The target is a DUF4031 domain-containing protein.

Target sequence: MTVYVDDMRMPARVGRFNARWSHLLADTDEELHAFADQLGLRRSWHQKPGTAISHYDVTDTKRELAIRLGAVPINYMGEQSRALIRRKRAELAGHSTAEPRGQGGRR

Starting minibinder: NNRPKTAAETERDYNELYVRLLPELRAGTPEGRGKVAKLKWILIRNGYSRATVRKMSFAQLIRTAQQVALAQGLSAEEFEELLQ

Modelled complex:
Amino acid sequence: MTVYVDDMRMPARVGRFNARWSHLLADTDEELHAFADQLGLRRSWHQKPGTAISHYDVTDTKRELAIRLGAVPINYMGEQSRALIRRKRAELAGHSTAEPRGQGGRR
Amino acid sequence: NNRPKTAAETERDYNELYVRLLPELRAGTPEGRGKVAKLKWILIRNGYSRATVRKMSFAQLIRTAQQVALAQGLSAEEFEELLQ
Repeated sequence: MTVYVDDMRMPARVGRFNARWSHLLADTDEELHAFADQLGLRRSWHQKPGTAISHYDVTDTKRELAIRLGAVPINYMGEQSRALIRRKRAELAGHSTAEPRGQGGRR
Repeated sequence: NNRPKTAAETERDYNELYVRLLPELRAGTPEGRGKVAKLKWILIRNGYSRATVRKMSFAQLIRTAQQVALAQGLSAEEFEELLQ
């Protein structure tokens, strides 16, 4: 399994909903999107595409579902999260030659 | 080239981040407000009371959160990524 969900659980209001929010991440954007589809997340909610911190924001309810579906729980500021981000940065640096990769279409 | 940074290099990186981040928070943009919320949450998760955090200036929020991150071994780059 290559999908992760952290434990940030930051309280925030989005629209009329108050919720606790965490990050759903993966080793690749392709895996992230496939998993996000299973959670019923909209593609337009994707944050920071093509970067080491590419993620979706998930409520506690979606976080719990993600874990049941096989996402690996990790600590927001802990070594697991840092190791993931370092690994993804190294991979992106290794792919920085002119090869195609997932699009960042953010705005 | 990929050697670990020295303590002095890490401190310089954190100071450079502080100098960039402070005016960003003071500008009051939605992105800056999001970073303020994350800074506050980082501190609350690490044992600061909500009352204490609520009283902090933007400068205090950044400096205190940076100290928490540094104590946990984060580079300035890793810390900055938490705020995205």

All the structures and binding effects described here are computed predictions, and none has been measured in a laboratory.

## Valine at 42

Is valine in place of the binder's Ile42 a neutral change for predicted binding?

Result: Yes, neutral. Ile42, in helix 2, rests against the target's Met77, and valine keeps that contact, so the extra carbon of isoleucine seems dispensable. The starting design remains the template, the best design so far on which each mutant is built.

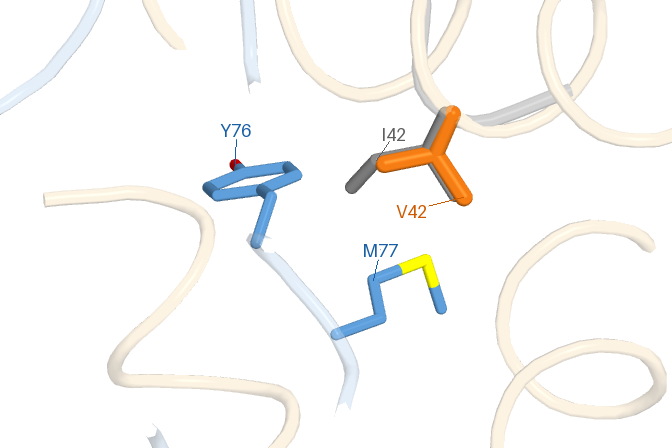
Valine (orange) in place of binder Ile42 (gray), with target Tyr76 and Met77 in blue. Here and below, any dashes link polar atoms that lie close in one sampled model; some don't hold up in repeat predictions, and the text doesn't count them.

## Aspartate at 41

Should aspartate in place of the binder's Trp41 be avoided?

Result: Yes, predicted binding drops sharply. From helix 2, Trp41 hydrogen-bonds to the backbone of target Met8 and lies against Arg9, Met10 and Pro11. The mutant cannot be placed reliably on the target, probably because a short, charged side chain replaces neither the broad ring nor its hydrogen-bond donor.

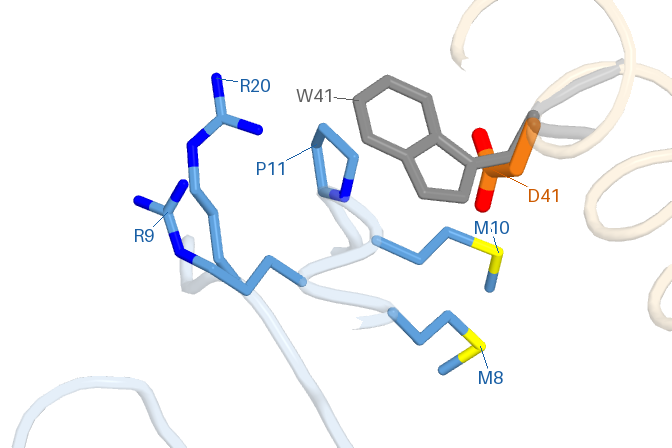
Aspartate in place of binder Trp41, overlaid on the template's pose, with target Met8, Arg9, Met10 and Pro11.

## Phenylalanine at 41

Would skipping phenylalanine in place of the binder's Trp41 mean missing a better predicted binder?

Result: No, modelled binding declines steeply. Phenylalanine touches target Met8, Met10 and Pro11, but loses the Arg9 contact and cannot hydrogen-bond to the Met8 backbone. An aromatic ring alone is apparently not enough.

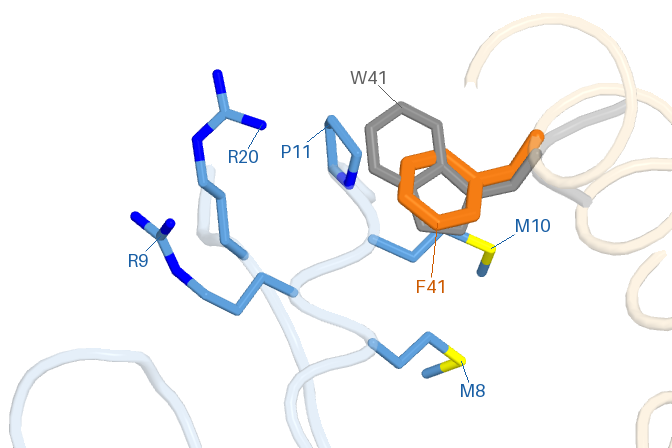
Phenylalanine in place of binder Trp41, with target Met8, Arg9, Met10 and Pro11.

## Leucine at 42

Does leucine in place of the binder's Ile42 leave predicted binding unchanged?

Result: No, it's detrimental. Leucine still meets target Met77, so the contacts don't explain the loss. Isoleucine and valine both branch next to the backbone, whereas leucine branches farther out, which may fit this spot less well.

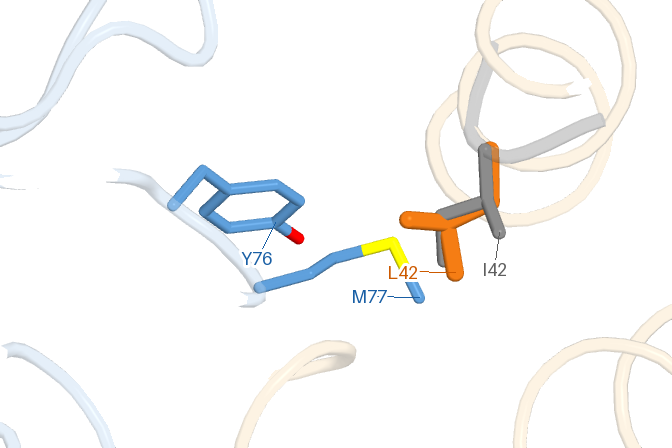
Leucine in place of binder Ile42, with target Tyr76 and Met77.

## Tyrosine at 41

Is tyrosine in place of the binder's Trp41 a mutation to avoid?

Result: Yes, predicted binding is far weaker. Tyrosine hydrogen-bonds to the backbones of target Met8 and Arg9 and lies along the stretch from Met8 to Pro11. Those contacts look no poorer than tryptophan's and don't account for the drop. The size and shape of the fused ring may be what matters.

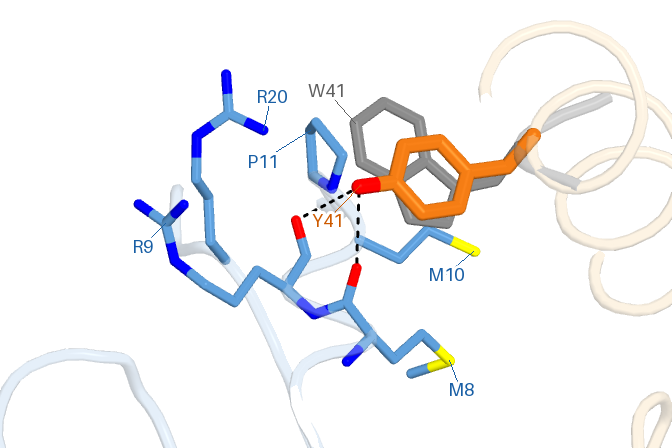
Tyrosine in place of binder Trp41, with target Met8, Arg9, Met10 and Pro11.

## Arginine at 41

If we left out arginine in place of the binder's Trp41, would we miss a better predicted binder?

Result: No, computed binding falls a long way. No dependable bound arrangement emerges. Arginine can donate hydrogen bonds, but it is flexible and would bring a positive charge near target Arg9, so it is probably a poor substitute for the rigid ring over Met10 and Pro11.

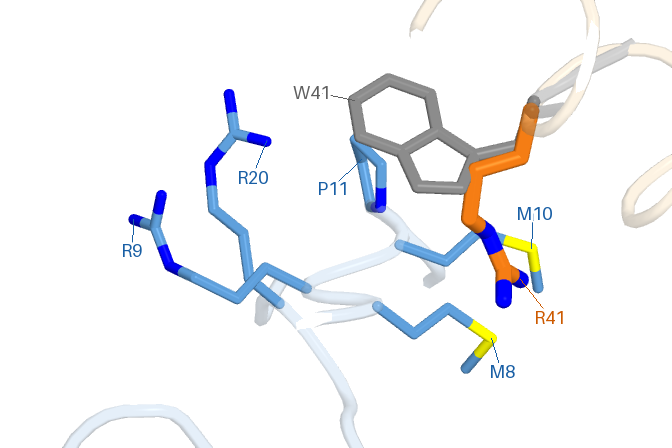
Arginine in place of binder Trp41, overlaid on the template's pose, with target Met8, Arg9, Met10 and Pro11.

## Histidine at 45

Is histidine in place of the binder's Arg45 neutral as far as predicted binding goes?

Result: No, it's strongly detrimental. Arg45, in helix 2, forms a salt bridge with target Asp7, hydrogen-bonds to the backbones of Asp7 and Met8, and leans on Tyr76. Histidine holds no lasting contact. The binder's Trp41 also shifts from target Arg9, Met10 and Pro11 toward Met8 and Tyr76, while binder Ala37 meets Met10. Disturbing the tryptophan may be part of the cost.

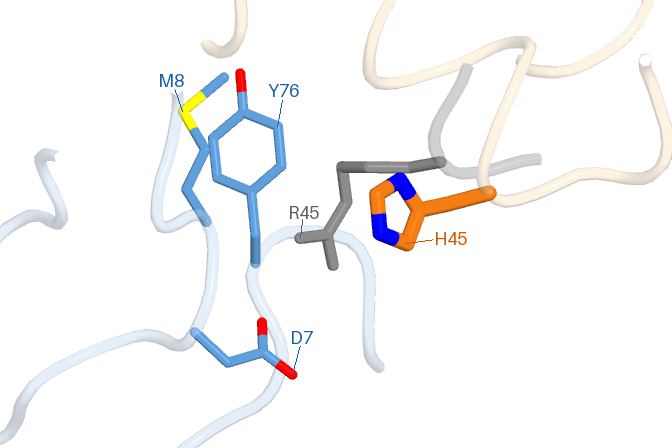
Histidine in place of binder Arg45, with target Asp7, Met8 and Tyr76.

## Methionine at 46

Should methionine in place of the binder's Asn46 be avoided?

Result: Not necessarily; it's predicted to be neutral. Asn46, in helix 2, only grazes target Met77, and methionine finds no consistent partner. The position seems to contribute little with either side chain, and the template keeps asparagine.

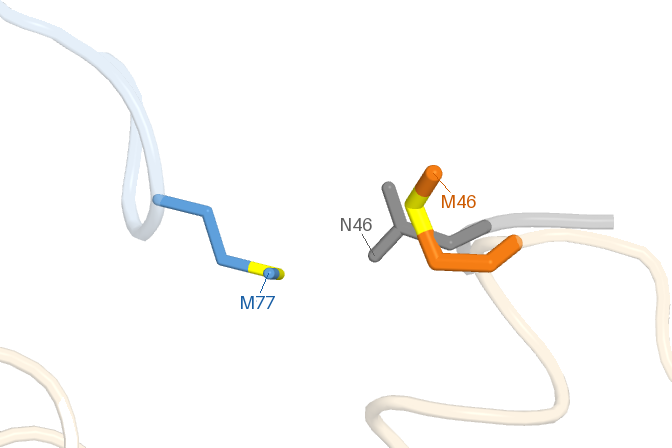
Methionine in place of binder Asn46, with target Met77.

## Aspartate at 82

Would passing over aspartate in place of the binder's Leu82 cost us a better predicted binder?

Result: No, modelled binding declines. Leu82, in helix 5, sits against target Tyr76 and Met77, and its backbone hydrogen-bonds to Tyr76. Aspartate keeps that bond and the Met77 contact but loses the packing against Tyr76. A small, charged group likely suits this largely nonpolar patch poorly.

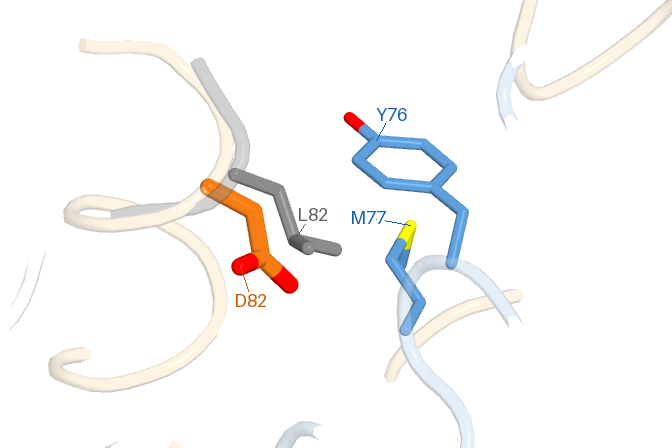
Aspartate in place of binder Leu82, with target Tyr76 and Met77.

## Aspartate at 37

Is aspartate in place of the binder's Ala37 a neutral change for predicted binding?

Result: Yes, neutral. Both side chains merely brush target Met10 from helix 2, which suggests a position peripheral enough to tolerate a charge. The template is still the starting design.

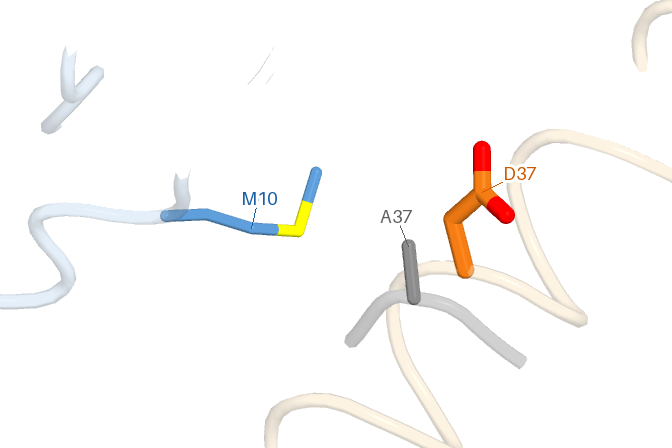
Aspartate in place of binder Ala37, with target Met10.

## Phenylalanine at 82

Is phenylalanine in place of the binder's Leu82 a mutation to avoid?

Result: No, it boosts predicted binding. Phenylalanine retains the backbone hydrogen bond to target Tyr76 and the packing against Tyr76 and Met77. It also reaches Ser81, Arg82 and Ile85 on a target helix, so the larger ring plausibly covers surface that leucine leaves open. This mutant becomes the template.

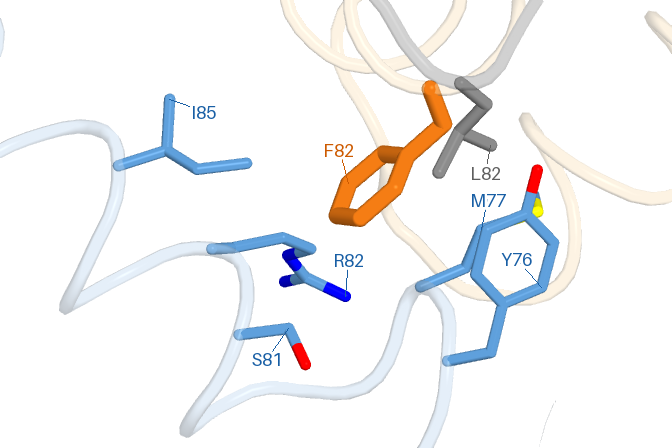
Phenylalanine in place of binder Leu82, with target Tyr76, Met77, Ser81, Arg82 and Ile85.

## Aspartate at 81

Would skipping aspartate in place of the binder's Glu81 mean missing a better predicted binder?

Result: Yes, keep it; it is expected to bind better. In the template, Glu81 of helix 5 lies against target Arg89 and forms a salt bridge with it. Aspartate preserves the bridge and settles against target Ile53 and Ile85. Elsewhere, binder Ala37 gains contact with target Met10, and binder Lys38 recovers the hydrogen bond to target His23 seen in the starting design. The shorter acid may let the binder sit more snugly. The template now carries both Asp81 and Phe82.

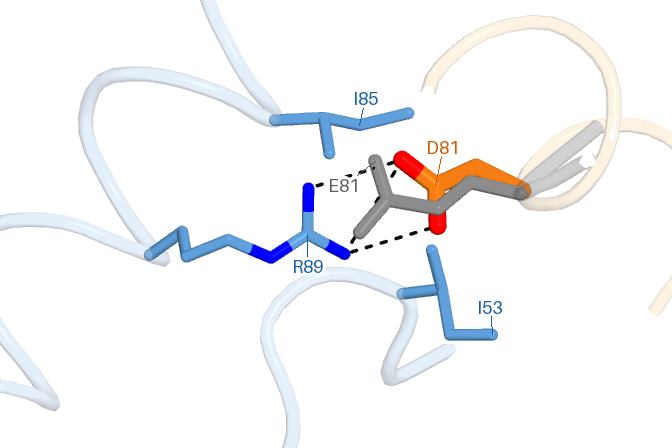
Aspartate in place of binder Glu81, with target Ile53, Ile85 and Arg89.

## Leucine at 45

Does leucine in place of the binder's Arg45 leave predicted binding unchanged?

Result: Yes, roughly. Leucine still touches target Tyr76 but gives up the Asp7 salt bridge and the hydrogen bonds to the Asp7 and Met8 backbones. Those polar contacts thus appear dispensable in this template. Histidine's heavy penalty arose in the starting design, so the difference could reflect either the side chain or the changes in helix 5. Arg45 stays.

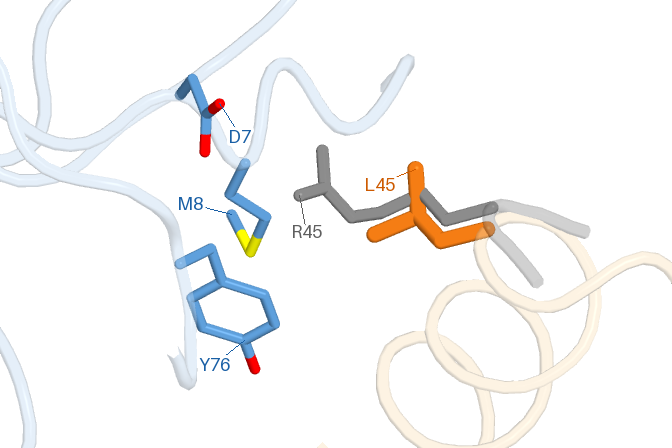
Leucine in place of binder Arg45, with target Asp7, Met8 and Tyr76.

## Asparagine at 72

Should asparagine in place of the binder's Gln72 be avoided?

Result: Not necessarily; predicted binding hardly moves. In the template, Gln72 of helix 4 skims target Met77 and Arg82, and the shorter amide skims only Arg82. There seems to be little to lose here, and the template is unchanged.

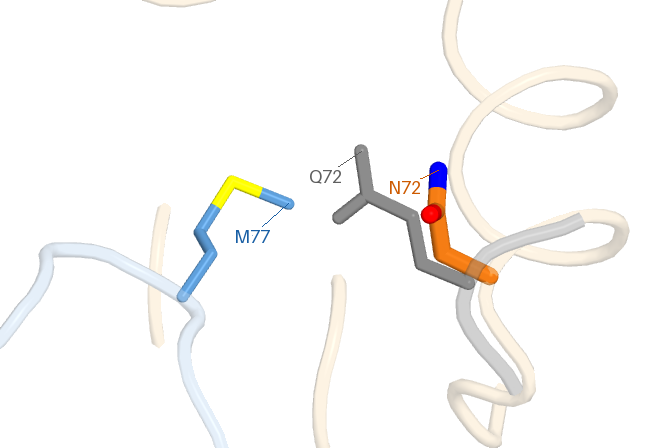
Asparagine in place of binder Gln72, with target Met77.

## Isoleucine at 84

If we left out isoleucine in place of the binder's Gln84, would we miss a better predicted binder?

Result: No, it is modelled to bind about the same. Gln84, at the binder's tail, rests on target Ile53. Isoleucine adds packing against target His23 and His55, and its backbone hydrogen-bonds to His23. However, binder Lys38 loses its own bond to His23, and binder Glu78 no longer presses against target Arg82. The gains and losses may cancel, and Gln84 stays.

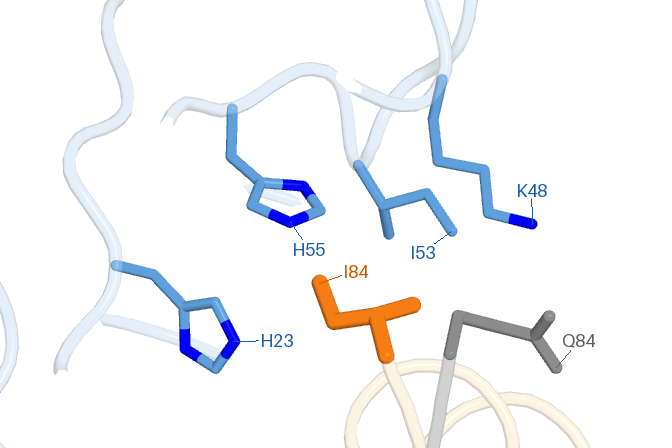
Isoleucine in place of binder Gln84, with target His23, Lys48, Ile53 and His55.

## Tyrosine at 78

Is tyrosine in place of the binder's Glu78 neutral as far as predicted binding goes?

Result: No, it's highly detrimental. Glu78, in helix 5, forms salt bridges with target Arg82 and Arg86. Tyrosine trades them for packing against target Met77, Arg82 and Ile85, plus hydrogen bonds to Ser81 and the Tyr76 backbone.

The effects spread. Binder Phe82 picks up target Met8 but loses its backbone bond to Tyr76, binder Ala37 leaves target Met10, and binder Lys38 loses its bond to target His23. The new contacts probably cannot repay the lost charge pairing and the wider disturbance.

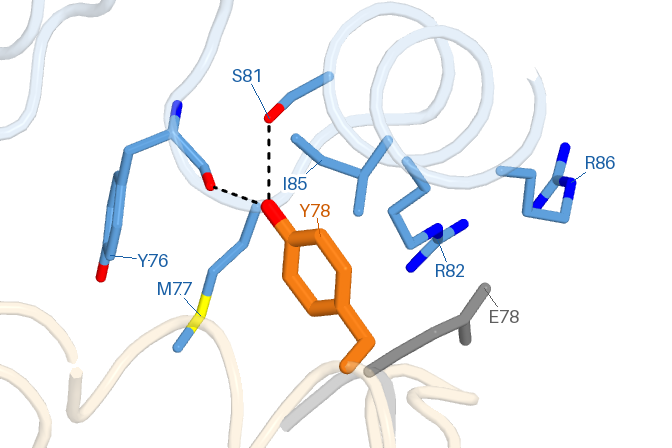
Tyrosine in place of binder Glu78, with target Tyr76, Met77, Ser81, Arg82, Ile85 and Arg86.

## Threonine at 69

Is threonine in place of the binder's Ala69 a mutation to avoid?

Result: Not necessarily; the prediction is neutral. Threonine turns a glancing contact between this helix 4 position and target Met77 into firmer packing, and binder Gln84 gains a hydrogen bond to target Lys48. These additions may be too peripheral to matter, and the mutation isn't carried forward.

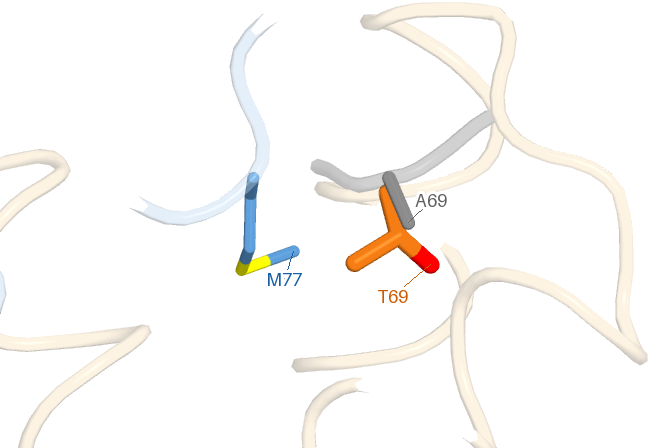
Threonine in place of binder Ala69, with target Met77.

## Asparagine at 45

Would passing over asparagine in place of the binder's Arg45 cost us a better predicted binder?

Result: No, computed binding is about the same. Asparagine sustains none of arginine's contacts with target Asp7, Met8 and Tyr76, while binder Gln84 gains a hydrogen bond to target Lys48. Like leucine, and unlike histidine in the starting design, it leaves the packing of binder Trp41 intact, which may be why it is tolerated. The template keeps Arg45.

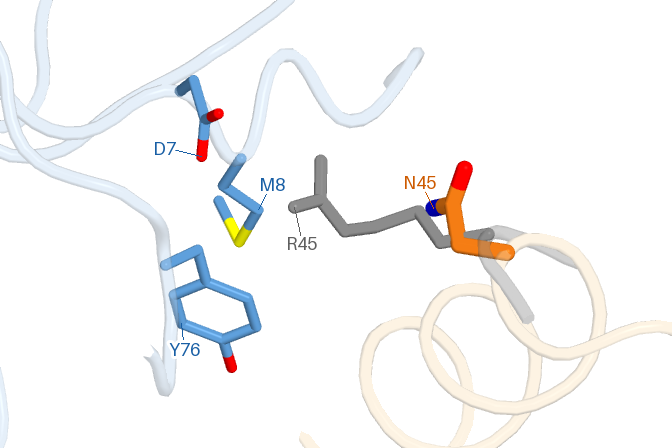
Asparagine in place of binder Arg45, with target Asp7, Met8 and Tyr76.

## What the predictions favor

The best design overall has aspartate in place of Glu81 and phenylalanine in place of Leu82. It is predicted to bind far better than the starting design, and its interface is modelled with confidence.

Final sequence: NNRPKTAAETERDYNELYVRLLPELRAGTPEGRGKVAKLKWILIRNGYSRATVRKMSFAQLIRTAQQVALAQGLSAEEFEDFLQ

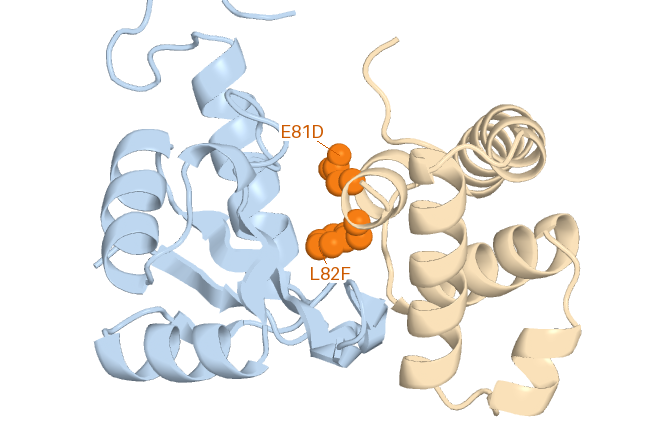
The final complex, with the target pale blue, the binder pale orange and the changed side chains, Asp81 and Phe82, as orange spheres.

Binder helices 2 and 5 carry most of the interface. On helix 2, the predictions strongly favor tryptophan at 41, bonded to the backbone of target Met8 and spread over Arg9, Met10 and Pro11. Position 42 prefers isoleucine or valine against target Met77. Arginine at 45 can give way to leucine or asparagine in the final design, despite its extensive polar contacts.

On helix 5, the predictions favor a large nonpolar ring at 82, where phenylalanine spans from target Tyr76 and Met77 to Ile85. They also favor acids facing the target's arginines: glutamate at 78 for Arg82 and Arg86, and the shorter aspartate at 81 for Arg89.

The mutations tried at binder positions 37, 46, 69, 72 and 84 make little predicted difference, even where they add contacts. The predictions argue against replacing Trp41, even with another aromatic, and against leucine at 42, histidine at 45, tyrosine at 78 and aspartate at 82.